# Substitutions in a nanobody designed against a rhodanese

The starting design is a 122-residue nanobody that sits against a helix and neighbouring loops of a rhodanese from a Chromatiales bacterium. Every structure and binding outcome described here is computed, not measured.

Target sequence: MKLKLGSKELVARAEREIETLTPGEVNERIGKEDVLLIDVRDYRELKKEGKIAGSINVPRGLLEFWIDPDSPYYKDFFDQAEEIIFHCALGLRSALAAQTVRKMGFENVSHMGGGFSQWVEDIGQVESVEK

Starting nanobody: DVQLVESGGGSVQAGGSLRLSCAASGRTSDLKVLAWFRQAPGKEREFVVAIWLKIDITSYADSVKGRFTISVDNAKDTVYLQMNSLKPEDTAVYYCAASDQYGLLESSFQYWGLGTQVTVSS

The predicted pose of the binder on its target:
Amino acid sequence: MKLKLGSKELVARAEREIETLTPGEVNERIGKEDVLLIDVRDYRELKKEGKIAGSINVPRGLLEFWIDPDSPYYKDFFDQAEEIIFHCALGLRSALAAQTVRKMGFENVSHMGGGFSQWVEDIGQVESVEK
Amino acid sequence: DVQLVESGGGSVQAGGSLRLSCAASGRTSDLKVLAWFRQAPGKEREFVVAIWLKIDITSYADSVKGRFTISVDNAKDTVYLQMNSLKPEDTAVYYCAASDQYGLLESSFQYWGLGTQVTVSS
């Protein structure tokens, strides 16, 4: 199978459109009211690796349905969001998530470059997830 | 800090080729992204191409895809931009840019060269 546009190019195009924050910049923002830090990893990744304190897990495949107020699957923790920051393991899925949500009309969106992996290196705060 | 010095600019007829070089010096081992931007007279600076060094992702602006090629010589800390099939619309100052952080917005880049002029005559 030959694709016209591969996943690497999709991520790069997303990064040309959306803001990419460092883990340090994210760490400075997540203590503020109305900032939502969203983890788009699969829940099994959180169980294995832990999570960033205060982050909310919204798996990538469910995001568009959970964020849409007109969807029957809407999650009301989005009600208060004035800024949304996405992250995943390496910063690839989250770039796509941020681009998608921006296309849906939420402008104040960014993602964390390097993902959870870079967060562990730079910040090191990790919260265990109960099984 | 990182310093970037571009070279290889000049004047060429439409359909011609040029190869730009960008020599990097200083703390280059932490760099994650290298890019070329360009600015035509009276226009905003625009993205041309970028390469993510550690995960081998390259992305070209649609206007240059298939005509321009970025490459990196790690031994010389030098990035190249091979520009083929040049058009008058490619006339601009070309800037080398680099960052030790991810992100491809112009504002994401920490280090900038002074630029090299490329002029393409019709």
């Amino acid at each position: 199978m030959k694709l016209k546009l591969g996943s690497k190019e999709l991520v790069a195009r997303a990064e040309r459109e959306i803001e990419t924050l460092t883990p340090g910049e994210v760490n400075e923002r997540i203590g503020k009211e109305d900032v939502l830090l969203i983890d788009v990893r699969d829940y099994r990744e959180l169980k294995k690796e832990g999570k960033i304190a205060g982050s909310i897990n919204v798996p990538r495949g469910l995001l568009e349905f959970w964020i849409d107020p007109d969807s029957p699957y809407y999650k009301d923790f989005f009600d208060q969001a004035e800024e949304i920051i996405f992250h995943c393991a390496l910063g690839l899925r989250s770039a796509l998530a941020a681009q998608t949500v921006r296309k849906m009309g939420f402008e104040n969106v960014s993602h964390m470059g390097g993902g959870f992996s870079q967060w562990v290196e730079d910040i090191g705060q990790v919260e265990s997830v109960e099984k | 800090d990182v310093q970037l010095v571009e070279s290889g600019g000049g004047s060429v007829q439409a359909g011609g080729s040029l190869r730009l070089s960008c020599a990097a010096s200083g703390r280059t081992s932490d760099l994650k992204v290298l890019a070329w931007f360009r600015q035509a007279p009276g226009k905003e600076r625009e993205f041309v191409v970028a390469i993510w060094l550690k995960i081998d992702i390259t992305s070209y602006a649609d206007s240059v895809k298939g005509r321009f090629t970025i490459s990196v010589d790690n031994a010389k800390d030098t990035v190249y931009l091979q520009m083929n099939s040049l058009k008058p619309e490619d006339t601009a100052v070309y800037y080398c840019a680099a960052s030790d952080q991810y992100g491809l917005l112009e504002s994401s880049f920490q280090y900038w060269g002074l630029g090299t002029q490329v002029t393409v005559s019709s």

Numbering is sequential along each chain, without an antibody scheme. From CDR2, Trp52, Ile57 and Ser59 meet the target helix around Lys8 to Arg16, as do framework residues Phe47, Asp62 and Lys65. CDR3 residues 101 to 105 cover the end of that helix and the adjacent target loops.

## Mutant 1

The binder's Ile57 touches target Lys8, and its Gln101 touches target Thr22. What would you expect tryptophan in place of Ile57, with arginine in place of Gln101, to do to binding?

Result: Probably strengthen it, according to the prediction, and this mutant becomes the running best. Trp57 touches target Lys8, Val11 and Leu92. Arg101 keeps the Thr22 contact, hydrogen-bonds to the target's Thr20 backbone and forms a salt bridge with its Glu25. These gains seem to outweigh the loss of binder Gly103's backbone hydrogen bond to target Glu15, though neither substitution can be credited alone.

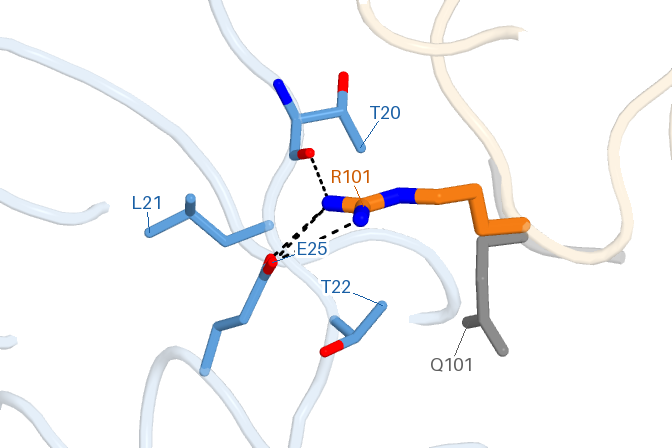
Arginine (orange) in place of Gln101 (gray), with target Thr20, Leu21, Thr22 and Glu25 in blue. Each close-up shows one of several predicted models, with close polar atoms joined by dashes; the text follows the consensus of the predictions, so the two can differ.

## Mutant 2

The binder's Leu53, in CDR2, makes no lasting contact with the target. In which direction does arginine in place of Leu53 push binding?

Result: Downward in the prediction, so the running best stands. Arg53 finds no consistent partner either, and binder Lys65 is no longer near the like charge of target Arg13. The contacts do not explain the decline.

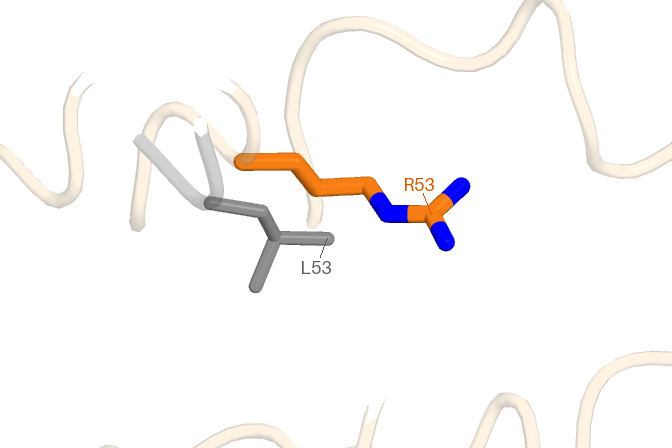
Arginine in place of Leu53, with no target residue close enough to draw.

## Mutant 3

The binder's Gly103 grazes target Glu15 and Thr20. Suppose lysine were present in place of Gly103. Would the nanobody become a poorer binder?

Result: Yes, a far poorer one is predicted, and the substitution is dropped. The nanobody can no longer be placed reliably on the target. Glycine may be needed because there is little room, or because the loop depends on its backbone flexibility.

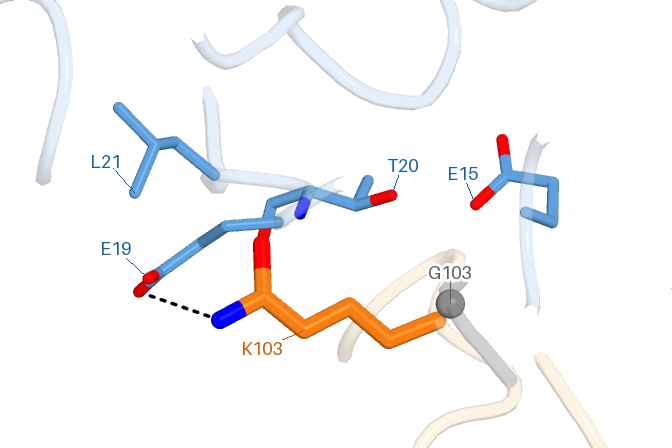
Lysine in place of Gly103, with target Glu15, Glu19, Thr20 and Leu21.

## Mutant 4

The binder's Arg101 engages target Thr20, Thr22 and Glu25. Is glutamate in place of Arg101 favourable or unfavourable for binding?

Result: Strongly unfavourable, as modelled, so arginine stays. No dependable binding arrangement emerges. Reversing the charge probably turns attraction to target Glu25 into repulsion.

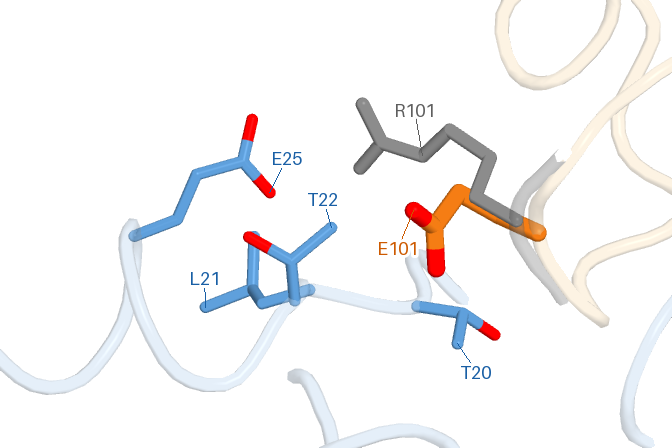
Glutamate in place of Arg101, with target Thr20, Leu21, Thr22 and Glu25.

## Mutant 5

Beside Arg101 and its salt bridge to target Glu25, the binder's Tyr102 lies against target Gly113 and Gly114. How does serine in place of Arg101, with asparagine in place of Tyr102, change binding?

Result: It sharply erodes predicted binding, and neither is kept. Ser101 only brushes target Thr20 and Thr22, while Asn102 skims target Glu15, Thr20 and the two glycines. Both seem too short to replace the old contacts, but their effects cannot be separated.

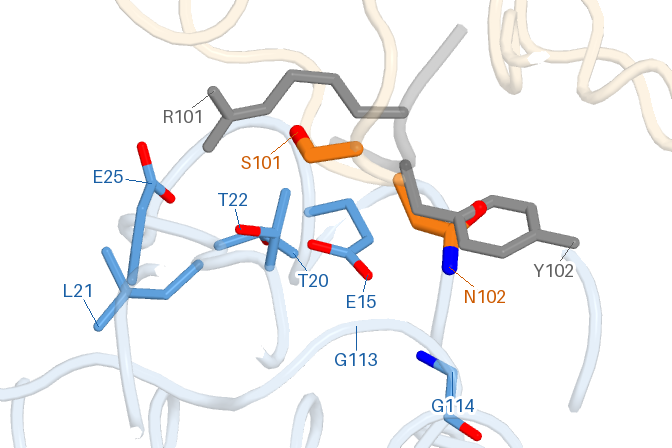
Serine in place of Arg101 and asparagine in place of Tyr102, with target Thr20, Thr22, Glu25, Gly113 and Gly114.

## Mutant 6

In the running best, Trp52 of CDR2 rests against Ala12 in the target helix. Does leucine in place of Trp52 leave binding intact?

Result: Yes, and it greatly improves predicted binding, making this the running best. Leu52 still touches Ala12. Binder Ile55 now meets target Lys8 and makes a backbone hydrogen bond with it, while binder Trp57 leaves target Leu92 and hydrogen-bonds to target Glu9. The smaller side chain probably lets CDR2 settle more snugly against the helix.

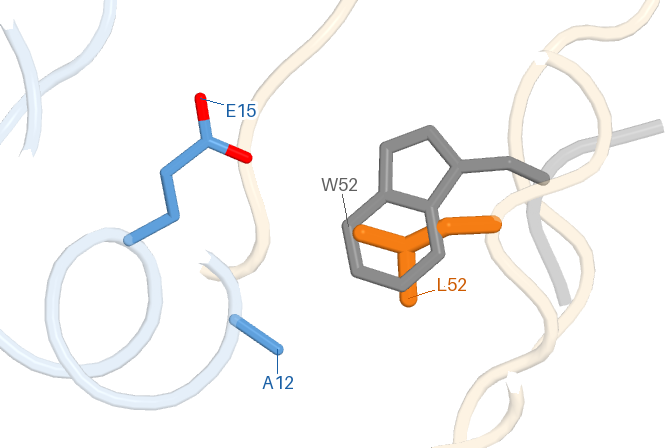
Leucine in place of Trp52, with target Ala12 and Glu15.

## Mutant 7

The binder's Ser107, in CDR3, has no regular partner on the target. What would you expect arginine in place of Ser107 to do to binding, if anything?

Result: Probably nothing; predicted binding is about the same, and serine stays. Arg107 does form a salt bridge with target Glu19. At the edge of an interface, such a pair may barely repay the cost of displacing water and immobilising a long side chain.

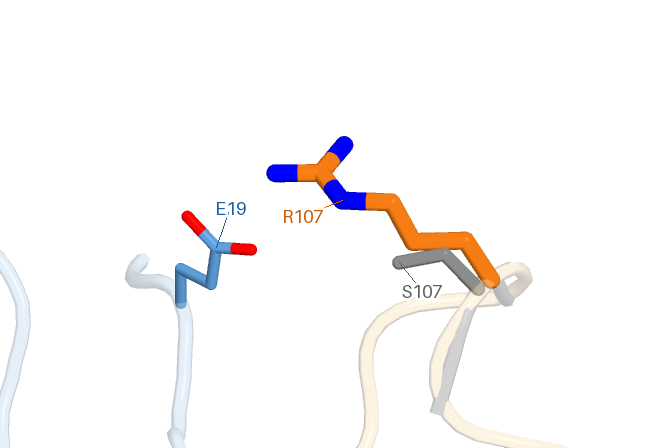
Arginine in place of Ser107, with target Glu19.

## Mutant 8

The binder's Ile55 lies against target Lys8 and shares a backbone hydrogen bond with it. In which direction does histidine in place of Ile55 push binding?

Result: Steeply downward, as computed, so isoleucine stays. His55 has no lasting target contact. Binder Leu52 also loses target Ala12, and binder Trp57 loses its hydrogen bond to target Glu9. The more polar ring appears to unseat this whole stretch of CDR2.

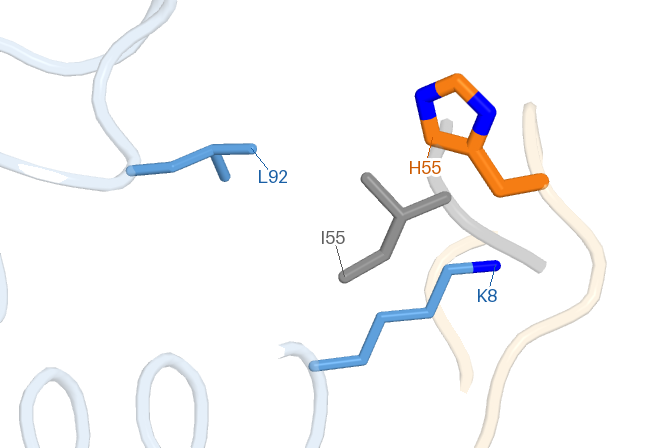
Histidine in place of Ile55, with target Lys8 and Leu92.

## Mutant 9

The binder's Ile55 holds target Lys8, while its Arg101 reaches target Thr20, Thr22 and Glu25. With glutamate in place of Ile55 and leucine in place of Arg101, would the nanobody become a poorer binder?

Result: Yes, a much poorer one in the prediction, and the running best stands. The docking is too uncertain to yield contacts. Leucine cannot form arginine's salt bridge, and glutamate may lack the nonpolar shape that suits position 55; either could be responsible.

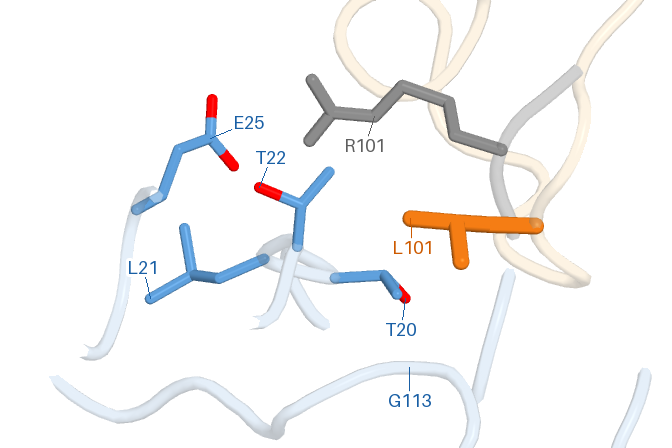
Leucine in place of Arg101, with target Thr20, Thr22, Glu25 and Gly113.

## Mutant 10

The binder's Gly103 lightly touches target Glu15 and Thr20, and its Leu105 nestles against target Arg16, Glu17, Ile18 and Glu19. Is asparagine in place of Gly103, with tyrosine in place of Leu105, favourable or unfavourable?

Result: Very unfavourable for modelled binding, and both are discarded. The nanobody's position becomes uncertain. Both substitutions add bulk and may crowd CDR3, though the loss of glycine alone could be enough.

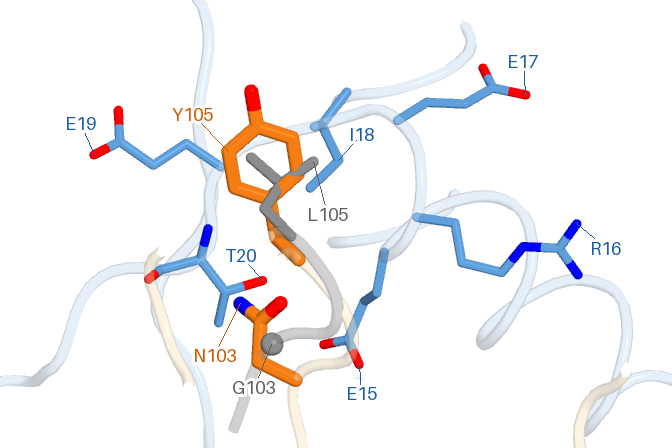
Asparagine in place of Gly103 and tyrosine in place of Leu105, laid onto the earlier design's pose, with target Glu15 through Thr20.

## Mutant 11

The binder's Tyr102 covers target Gly113 and Gly114. How does phenylalanine in place of Tyr102 change binding?

Result: It leaves predicted binding about as is, and tyrosine is retained. Phe102 covers the same glycines. Glycines expose their backbone to a flat ring, so the ring probably matters more than the hydroxyl.

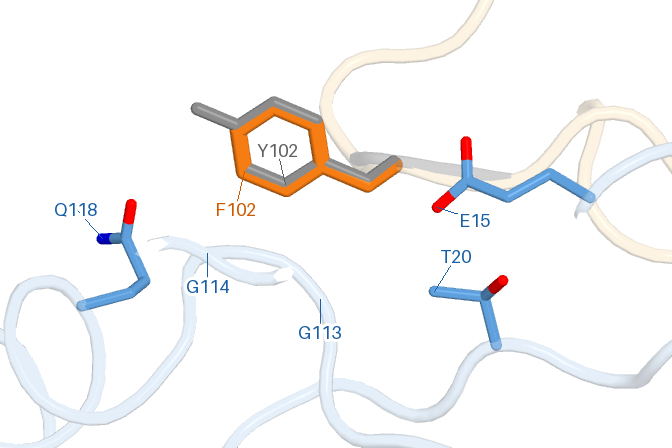
Phenylalanine in place of Tyr102, with target Glu15, Thr20, Gly113, Gly114 and Gln118.

## Mutant 12

The binder's Leu52 sits against target Ala12. Does valine in place of Leu52 leave binding intact?

Result: No, it severely impairs computed binding, so leucine stays. Val52 makes no consistent contact, and binder Ile55 loses its hold on target Lys8. Binder Trp57 gains a contact with target Val11 but loses its hydrogen bond to target Glu9. Valine seems too short to seat the loop, whereas tryptophan seems too bulky.

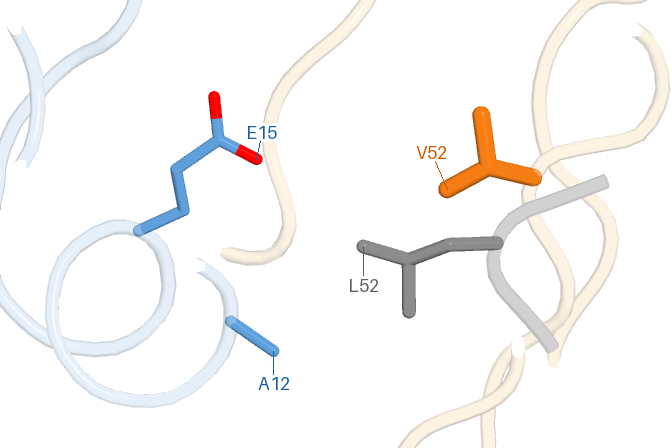
Valine in place of Leu52, with target Ala12 and Glu15.

## Mutant 13

The binder's Trp57 touches target Lys8 and Glu9, hydrogen-bonding to the latter, and its Ser59 hydrogen-bonds to target Glu9 and Arg16. What would you expect from valine in place of Trp57, with tyrosine in place of Ser59?

Result: Much weaker binding is predicted, and neither is carried forward. No trustworthy complex emerges. Valine lacks tryptophan's broad ring and its hydrogen-bond donor, while tyrosine may not fit serine's space. Their separate effects are unknown.

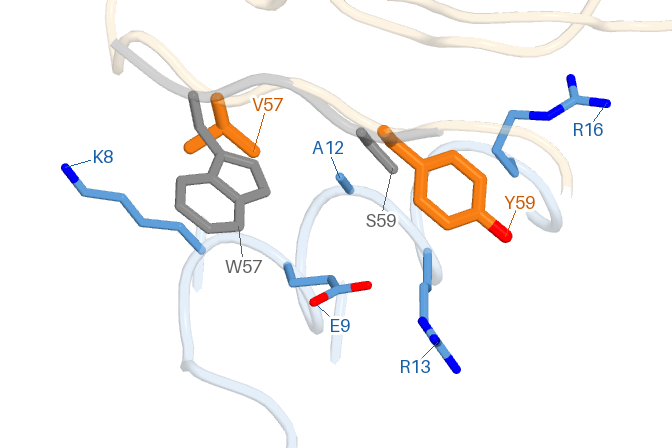
Valine in place of Trp57 and tyrosine in place of Ser59, with target Lys8, Glu9, Ala12, Arg13 and Arg16.

## Mutant 14

The binder's Arg101 contacts target Thr20, Thr22 and Glu25, and its Leu105 spans target Arg16 to Glu19. In which direction does histidine in place of Arg101, with isoleucine in place of Leu105, push binding?

Result: Far downward in the prediction, leaving the running best unchanged. His101 keeps only target Thr22, and Ile105 only target Arg16 and Glu19. Binder Leu52 also loses target Ala12. Histidine's shorter, mostly uncharged side chain and isoleucine's different branching may both contribute.

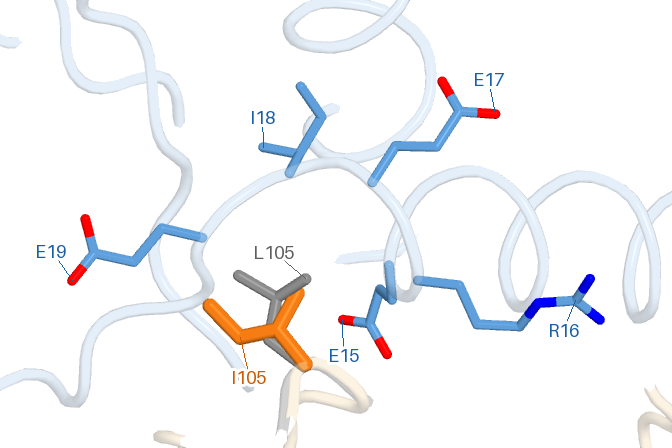
Isoleucine in place of Leu105, with target Glu15 through Glu19.

## Mutant 15

The binder's Arg101 pairs with target Glu25, and its Leu104 presses against target Ala12, Glu15 and Arg16. With tyrosine in place of Arg101 and glycine in place of Leu104, would the nanobody become a poorer binder?

Result: Yes, a far poorer one is expected, and both are dropped. Its placement is unreliable. Losing the positive charge, losing the nonpolar side chain on the helix, or both, could account for this.

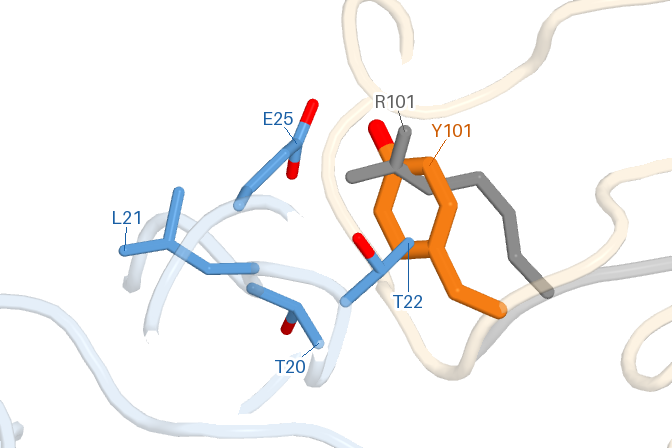
Tyrosine in place of Arg101, with target Thr20, Leu21, Thr22 and Glu25.

## Mutant 16

The binder's Thr58, in CDR2, makes only glancing contact with target Glu9. Is isoleucine in place of Thr58 favourable or unfavourable?

Result: Neither; it looks neutral in the prediction, and threonine stays. Ile58 touches Glu9 just as faintly, suggesting that this side chain contributes little to the interface.

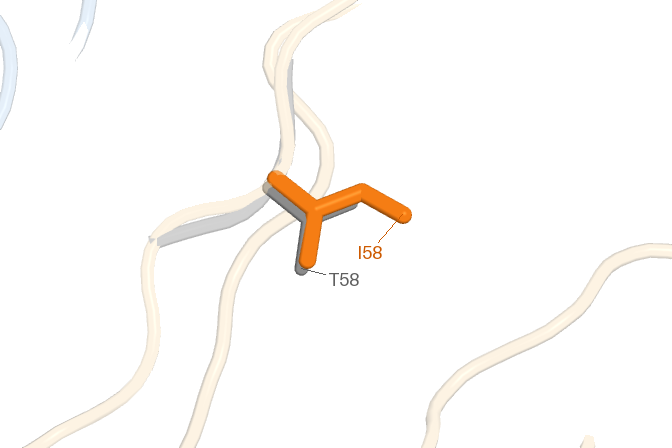
Isoleucine in place of Thr58, with no target residue close enough to draw.

## Mutant 17

The binder's Tyr102 lies over target Gly113 and Gly114, and its Gly103 brushes target Glu15 and Thr20. How does glutamine in place of Tyr102, with aspartate in place of Gly103, change binding?

Result: It greatly erodes modelled binding, and the running best stands. The bound arrangement cannot be predicted with confidence. Plausibly, removing the ring and bringing a negative charge near target Glu15 both hurt.

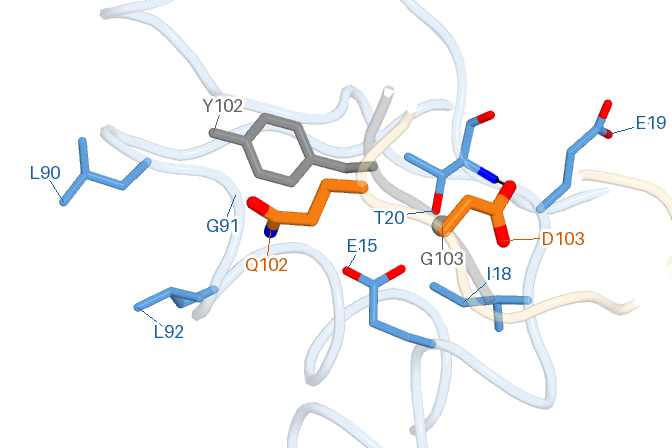
Glutamine in place of Tyr102 and aspartate in place of Gly103, with target Glu15, Glu19, Thr20 and Leu92.

## The best design and what this target wants

The overall best is mutant 6, with leucine in place of Trp52, tryptophan in place of Ile57 and arginine in place of Gln101. It is predicted to bind far better than the starting design, through a confidently modelled interface.

Final nanobody: DVQLVESGGGSVQAGGSLRLSCAASGRTSDLKVLAWFRQAPGKEREFVVAILLKIDWTSYADSVKGRFTISVDNAKDTVYLQMNSLKPEDTAVYYCAASDRYGLLESSFQYWGLGTQVTVSS

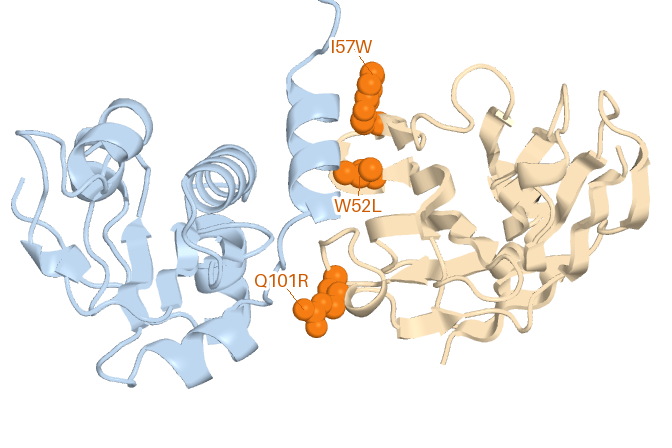
The whole final complex, with the target pale blue, the binder pale orange and the side chains that differ from the start as orange spheres.

In CDR2, the predictions favour a medium-sized nonpolar leucine at 52 against target Ala12, and isoleucine at 55 against target Lys8. Binder Trp57 and Ser59 supply hydrogen bonds to target Glu9, although neither is tested alone.

In CDR3, they favour a long, positive arginine at 101 for target Glu25, an aromatic ring at 102 over the target's glycines, and glycine at 103. Leucines at 104 and 105 cover the end of the helix and look worth keeping, on the evidence of paired substitutions only.

The predictions argue against tryptophan or valine at binder position 52, arginine at 53, histidine at 55, a negative charge at 101 and added bulk at 103. Isoleucine at 58 and arginine at 107 are tolerated without gain, so an extra salt bridge does not by itself improve predicted binding.